# Editing a minibinder against a Micromonospora DUF7674 protein

The target was a DUF7674 domain-containing protein from Micromonospora.

Target sequence: MLAAKDAAEVRRWTSNPSAADADEGDAEDPPLLLRLSHLAGALTEHVDDMPASERVAFFGILDAVLADGDQSERDAVATGFLESMMAAADRGFDLRRVWHELGPRAQRYCRDWNAFTGVRSPDFMRPA

Starting binder: MFFFSFLSKLSDEEEEAVYYLVKVLRRIKRRLEERGLSPEEIKKILGENFERNSGGDFFEEFLEDF

Folding the sequences together gives this model.
Amino acid sequence: MLAAKDAAEVRRWTSNPSAADADEGDAEDPPLLLRLSHLAGALTEHVDDMPASERVAFFGILDAVLADGDQSERDAVATGFLESMMAAADRGFDLRRVWHELGPRAQRYCRDWNAFTGVRSPDFMRPA
Amino acid sequence: MFFFSFLSKLSDEEEEAVYYLVKVLRRIKRRLEERGLSPEEIKKILGENFERNSGGDFFEEFLEDF
């Protein structure tokens, strides 16, 4: 285990030392859940910079994954992205900005998350 | 090739996460095609949310790039 990591590191030094920065970008990716948590933070921070059509398309991708993704991908969208978006809302992000652009599966998850955490969902989050 | 103009505001790690989600969506679309669903059926399943807000044109062009 450690020996395999050490061998890979030595190979990088001897064969291509000037490309170490490029290799670092590909060495290991964080888990999808963490990557989507960070993405949610960025999206909520820059929401005003996104055209509405792009927000709708992006949230549609999330709902498609919730509907038909693998278990780990569904968990990453729900626990990674949506819970982080709700955490941003607790810190001042105006969830109303995006609520009607979320798909129905994402909306339901956010209501269930509020119920789980003891937070009352505001009226704008009610199912139609 | 699909392009979100918003990607220019993201870090490289964040942009890669968007690309990963697009790749997952492409895999889902291929699975539905392999099950024999027509393009209209796939658009309905994947694009239902967009028809409420945008009329589906943006998402349909997005799917055609895959």

Every structure and outcome here reflects a computed view of the interface rather than a laboratory measurement.

## The first loop and helix 2

The first mutant was L10R, at a binder loop leucine that only grazed target Leu39 and Ala42. Once L10R was made, the predicted interaction was severely undermined. The binder could no longer be placed reliably. Possibly a long, charged side chain could not be accommodated beside that nonpolar patch. The starting design remained the incumbent.

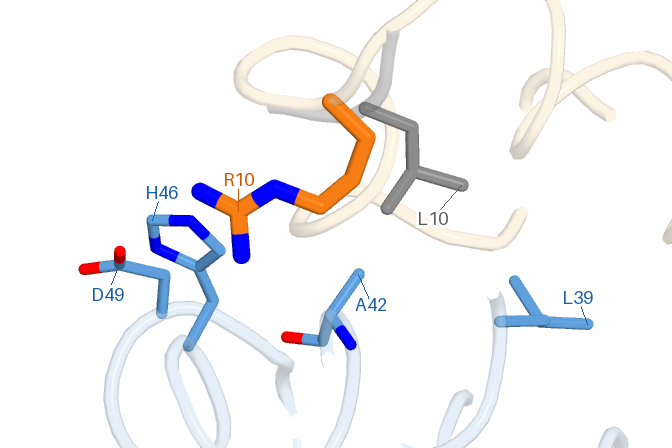
L10R laid onto the earlier pose, with the old side chain gray, the new one orange, and target Leu39, Ala42, His46 and Asp49 blue. Dashes in these pictures mark polar contacts in a single prediction; the discussion ignores those that don't recur across predictions.

Next came F3L with A17T. Binder Phe3 had no lasting contact, while Ala17 rested on target Leu39. On a quick pass, the pair seemed to help predicted binding, and both edits were kept. Thr17 hydrogen-bonded to target Arg35 and packed against Arg35, Leu36 and Leu39, and binder Glu13 gained a hydrogen bond to target His38. Leu3 stayed unengaged, so threonine's hydroxyl and methyl groups were the likelier contributors, though neither edit was tested alone.

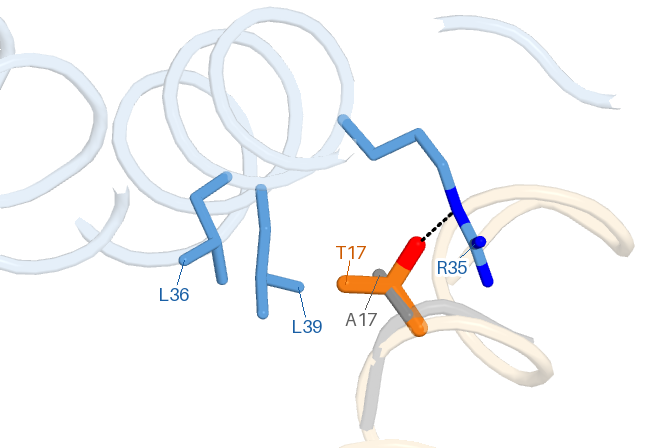
A17T beside target Arg35, Leu36 and Leu39.

V18Y, R27N and R52T replaced a valine lying against target Leu39, an arginine salt-bridged to target Asp70 and Glu73, and an arginine brushing target Pro104. This mutant was thought to leave the binder less able to bind than the incumbent. Tyr18 reached target Phe58, but Asn27 and Thr52 found no steady partners. Losing two salt bridges was a plausible cost, although the other edits may have contributed.

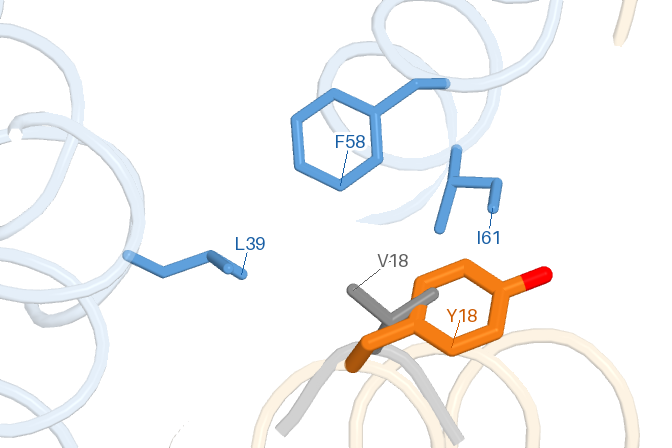
V18Y with target Leu39, Phe58 and Ile61.

## Helix 3 and the following loop

N49Y changed a helix 3 asparagine that sat against target Pro104. Swapped into the incumbent, it boosted predicted binding and was carried forward. Tyr49 lay across target Asp63, Ala64, Ala67 and Arg105 and hydrogen-bonded to Asp68, while binder Phe50 picked up target Ile61. The ring probably covered helical surface that asparagine could not, with its hydroxyl supplying a polar anchor.

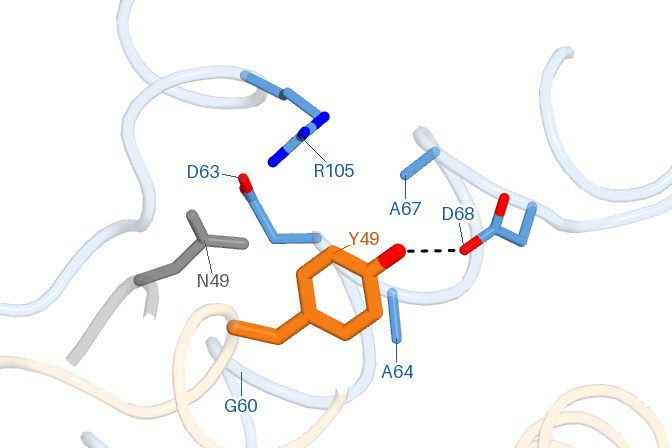
N49Y, with the old binder laid onto the new pose, near target Asp63, Ala64, Ala67, Asp68 and Arg105.

Y49N with F50W reversed that edit and enlarged the neighbouring phenylalanine, which covered target Ala57, Gly60 and Ile61. For this mutant, the modelled interface bound worse. Asn49 settled by target Gly103 and Pro104, and Trp50 met target Val56 instead of the former patch. Removing the tyrosine could explain the decline by itself, leaving tryptophan's effect uncertain.

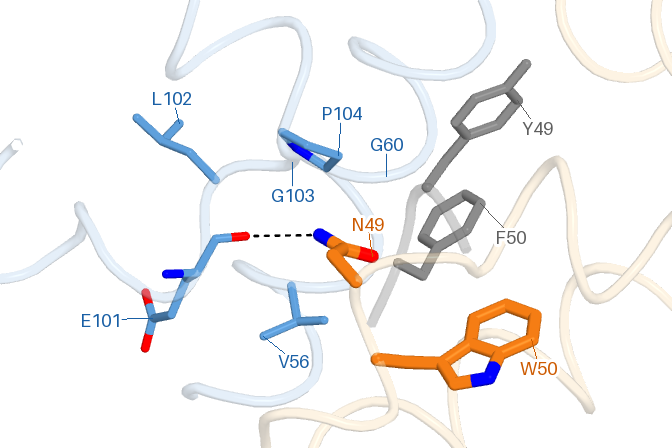
Y49N and F50W, with the old binder overlaid on the new pose, near target Val56, Gly60, Gly103 and Pro104.

E13S and F50A shortened the glutamate bonded to target His38 and that same phenylalanine. With these edits, the binder was expected to bind less tightly. Neither new residue held a contact. Alanine presumably could not fill the shallow surface around target Gly60 as a flat ring had, though the lost hydrogen bond may also have mattered.

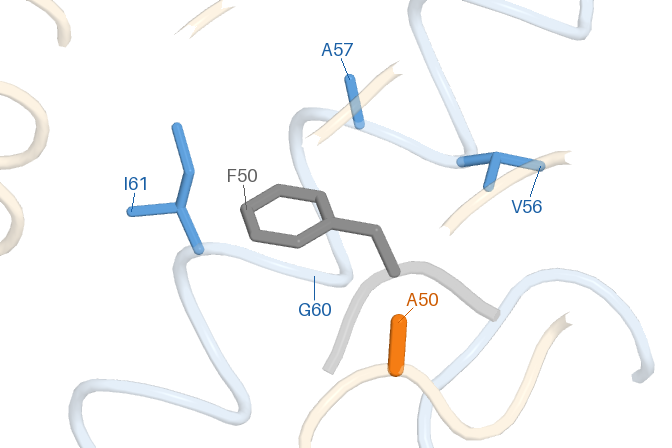
F50A with target Val56, Ala57, Gly60 and Ile61.

R52M and S54M altered the loop after helix 3. In the incumbent, Arg52 touched target Val56 and Glu101 and hydrogen-bonded to the backbone of Glu101 and Leu102, while binder Ser54 skimmed target Val56. Once both edits were made, the computed interaction was undermined. Met54 packed against target Val56, but Met52 disengaged. The added nonpolar contact apparently did not repay the loss of arginine's hydrogen bonds.

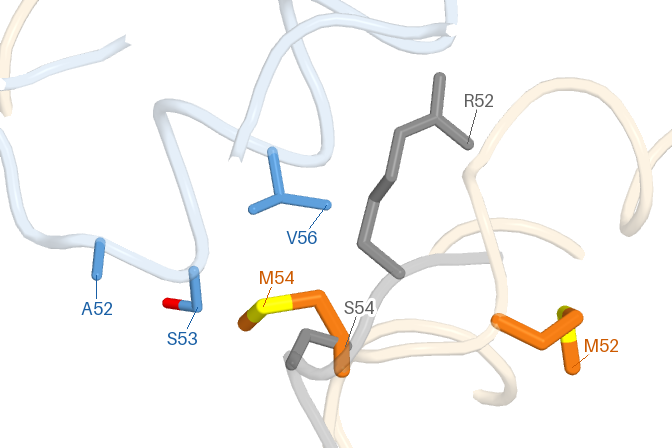
R52M and S54M, with the old binder laid onto the new pose, beside target Ala52, Ser53 and Val56.

## Helix 1, with edits along the other helices

K9Y replaced a lysine lying against target His46 and Asp49. At a quick pass, it seemed binding-neutral in the prediction, and the incumbent stayed. Tyr9 touched the same pair, and binder Leu10 settled onto target Leu39. This suggested that the site did not depend on lysine's charge.

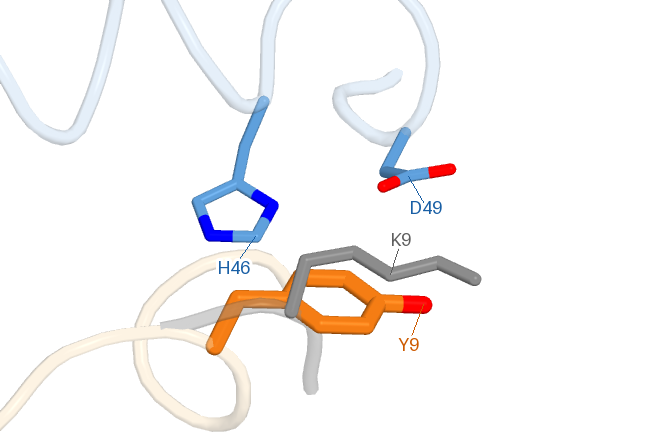
K9Y next to target His46 and Asp49.

S5N, E14D and Y49S came together. Binder Ser5 had hydrogen-bonded to target Glu54, Glu14 had touched target Ala42, and Tyr49 had covered the patch around target Ala64. The mutant was predicted to leave the binder far less able to bind. Asn5 retained its bonds, and Asp14 bonded to target His38 and touched Leu39, but Ser49 hardly reached target Asp63 and Pro104. Losing the tyrosine's packing and its bond to target Asp68 was the likeliest cause, though perhaps not the only one.

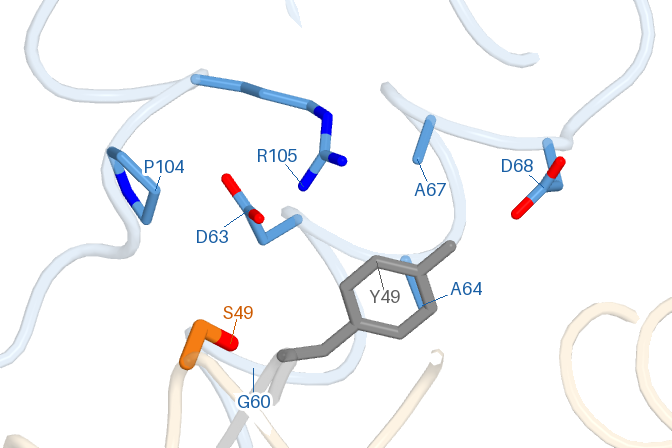
Y49S among target Asp63, Ala64, Ala67, Asp68, Pro104 and Arg105.

Another mutant combined F4S, K9F and S54G. Binder Phe4 had contacted target Glu54, Ala57, Phe58 and Ile61, Lys9 still lay on target His46 and Asp49, and Ser54 grazed target Val56. Swapped into the incumbent, the trio boosted modelled binding, and all three were kept.

Phe9 extended its position's reach to target Met50, Ser4 made a backbone hydrogen bond to target Glu54, and Gly54 remained marginal. Binder Leu3, Ser5 and Leu10 gained packing on target Glu54, Pro51 and Leu39, respectively, while Ser5, Glu13 and Glu14 each gave up an interaction. Helix 1 may have seated more comfortably, but no single edit could be credited.

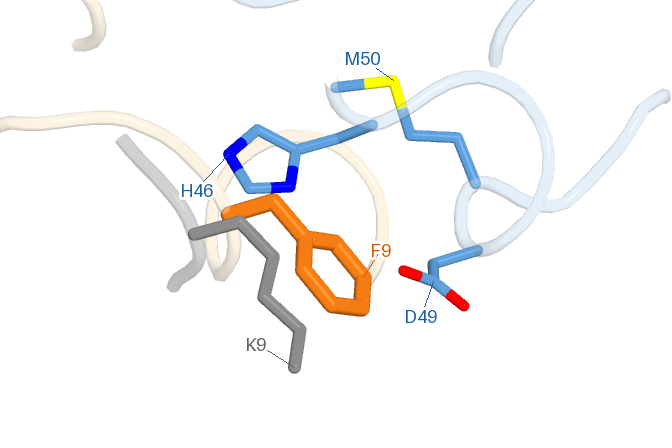
K9F with target His46, Asp49 and Met50.

F9L, T17D and R35E changed that new phenylalanine, the threonine bonded to target Arg35, and the binder's own Arg35, which had no stable contact. For this mutant, the interface was predicted to bind worse. Leu9 gained a backbone hydrogen bond to target His46 but lost Met50. Asp17 formed a salt bridge with target Arg35, while binder Arg31 lost its bridge to target Asp70. Placing a charge against target Leu39 may have cost more than the new bridge returned, and leucine's shorter reach may have added to that.

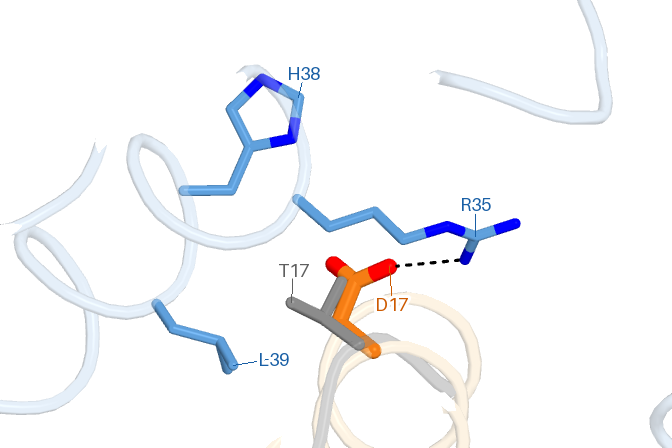
T17D, with the old binder overlaid on the new pose, beside target Arg35, His38 and Leu39.

## The loop facing target Val56

G54Y put a ring where glycine had only brushed target Val56. With G54Y, the binder was expected to bind less tightly. Tyr54 packed against target Ser53 and Val56 and bonded to the Ser53 backbone. Elsewhere, despite some new packing, binder Tyr20 lost its bond to target Glu73, and binder Val24 and Tyr49 lost target Val65 and Ala64, respectively. Bulk here may have shifted the binder or strained a turn that suited a small residue.

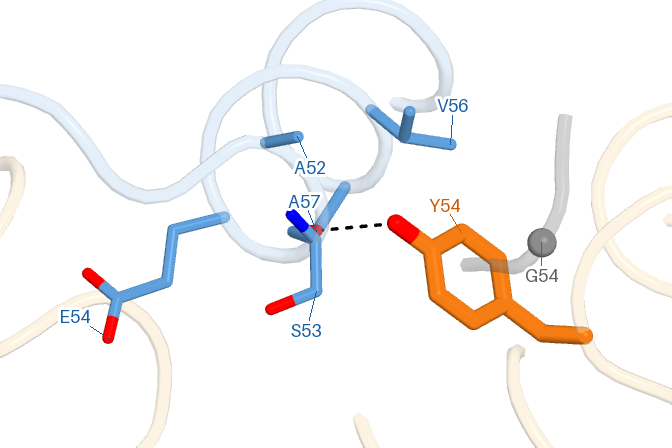
G54Y near target Ser53, Val56 and Ala57.

F2M and N53E changed two loop residues, the first without a steady partner and the second just within reach of target Val56. Once they were made, the predicted interaction was strengthened, and this mutant became the incumbent. Neither position gained a contact, but binder Glu13 and Glu14 regained target His38 and Ala42, respectively. Contacts at the edited sites did not explain the improvement.

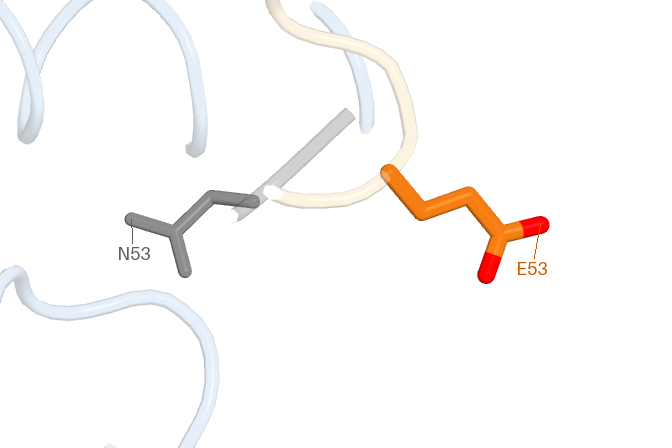
N53E, with the old binder laid onto the new pose and no target residue near enough to draw.

## The faces of helix 2

Y19L replaced a tyrosine with no persistent target contact. On a quick pass, the edit seemed neutral for computed binding, and it was not kept. Leu19 was equally unengaged, and contacts elsewhere were both gained and lost. The position probably contributed little to the interface.

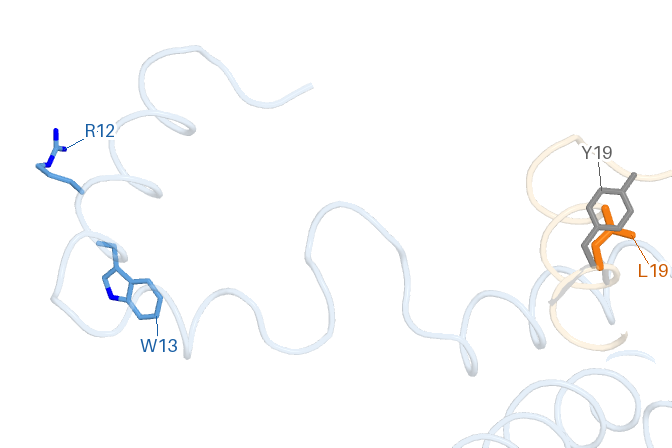
Y19L with target Arg12 and Trp13.

M2L, K23E and R26K also involved residues without steady partners. This mutant was predicted to leave the binder about as able to bind as the incumbent, which was retained. None of the replacements engaged the target, which likely explained why even a charge reversal was tolerated.

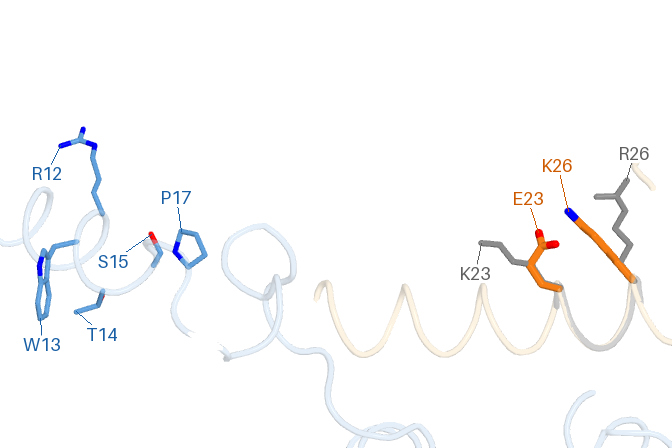
K23E and R26K with target Arg12, Trp13, Thr14, Ser15 and Pro17.

E13K, T17K and Y19E changed the glutamate bonded to target His38, the threonine nestled against target Arg35, Leu36 and Leu39, and the unengaged tyrosine. Swapped into the incumbent, they greatly impaired predicted binding. No trustworthy pose emerged, so new contacts could not be read. Lysines near target Arg35 and His38 plausibly brought repulsion and crowding in place of hydrogen bonds, though the edits were not separated.

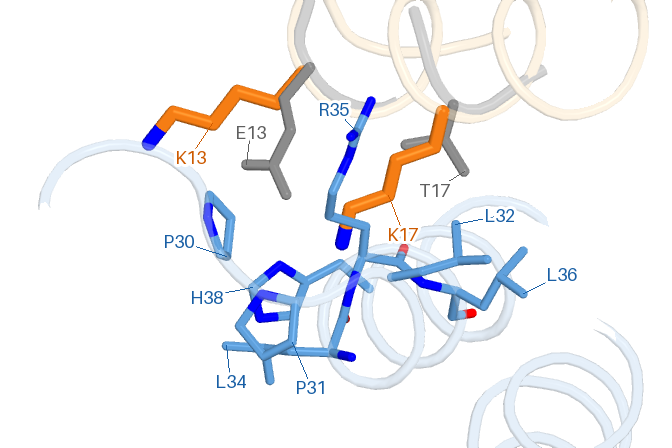
T17K and E13K laid onto the earlier pose, near target Leu32, Arg35, Leu36 and His38.

## The whole interface

The best design overall was the incumbent established by F2M and N53E. Relative to the start it carried F2M, F3L, F4S, K9F, A17T, N49Y, N53E and S54G. It was predicted to bind far better, with a confidently modelled interface.

Final binder: MMLSSFLSFLSDEEEETVYYLVKVLRRIKRRLEERGLSPEEIKKILGEYFEREGGGDFFEEFLEDF

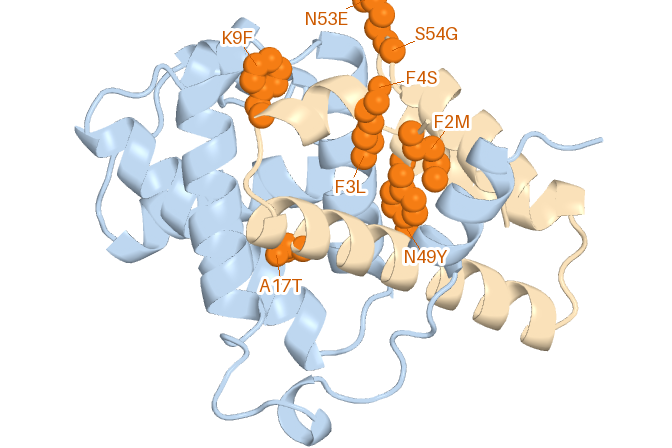
The final complex, with the target pale blue, the binder pale orange, and side chains that differ from the start as orange spheres.

The predictions favored a nonpolar core with polar anchors around it. The clearest single gain was tyrosine at binder position 49, covering target Asp63, Ala64 and Ala67 and bonding to Asp68. Beside it, Phe50 supplied a flat ring over target Ala57, Gly60 and Ile61. Binder Phe6, Tyr20, Leu21, Val24 and Phe58 provided further packing, but were never varied.

Evidence from combined edits favored a compact, neutral hydrogen-bonding residue at binder position 17, Glu13 facing target His38, Arg27 alongside Arg31 at the acidic patch of target Asp70 and Glu73, and Arg52 reaching the target backbone at Glu101. Binder position 9 accepted an aromatic ring, and position 54 fared best when small.

The predictions argued against arginine at binder position 10 and bulk at 54 and, less directly, against either charge at 17, shrinking 49 or 50, or removing the arginines at 27 and 52. A new local contact was often not enough when established ones were lost with it.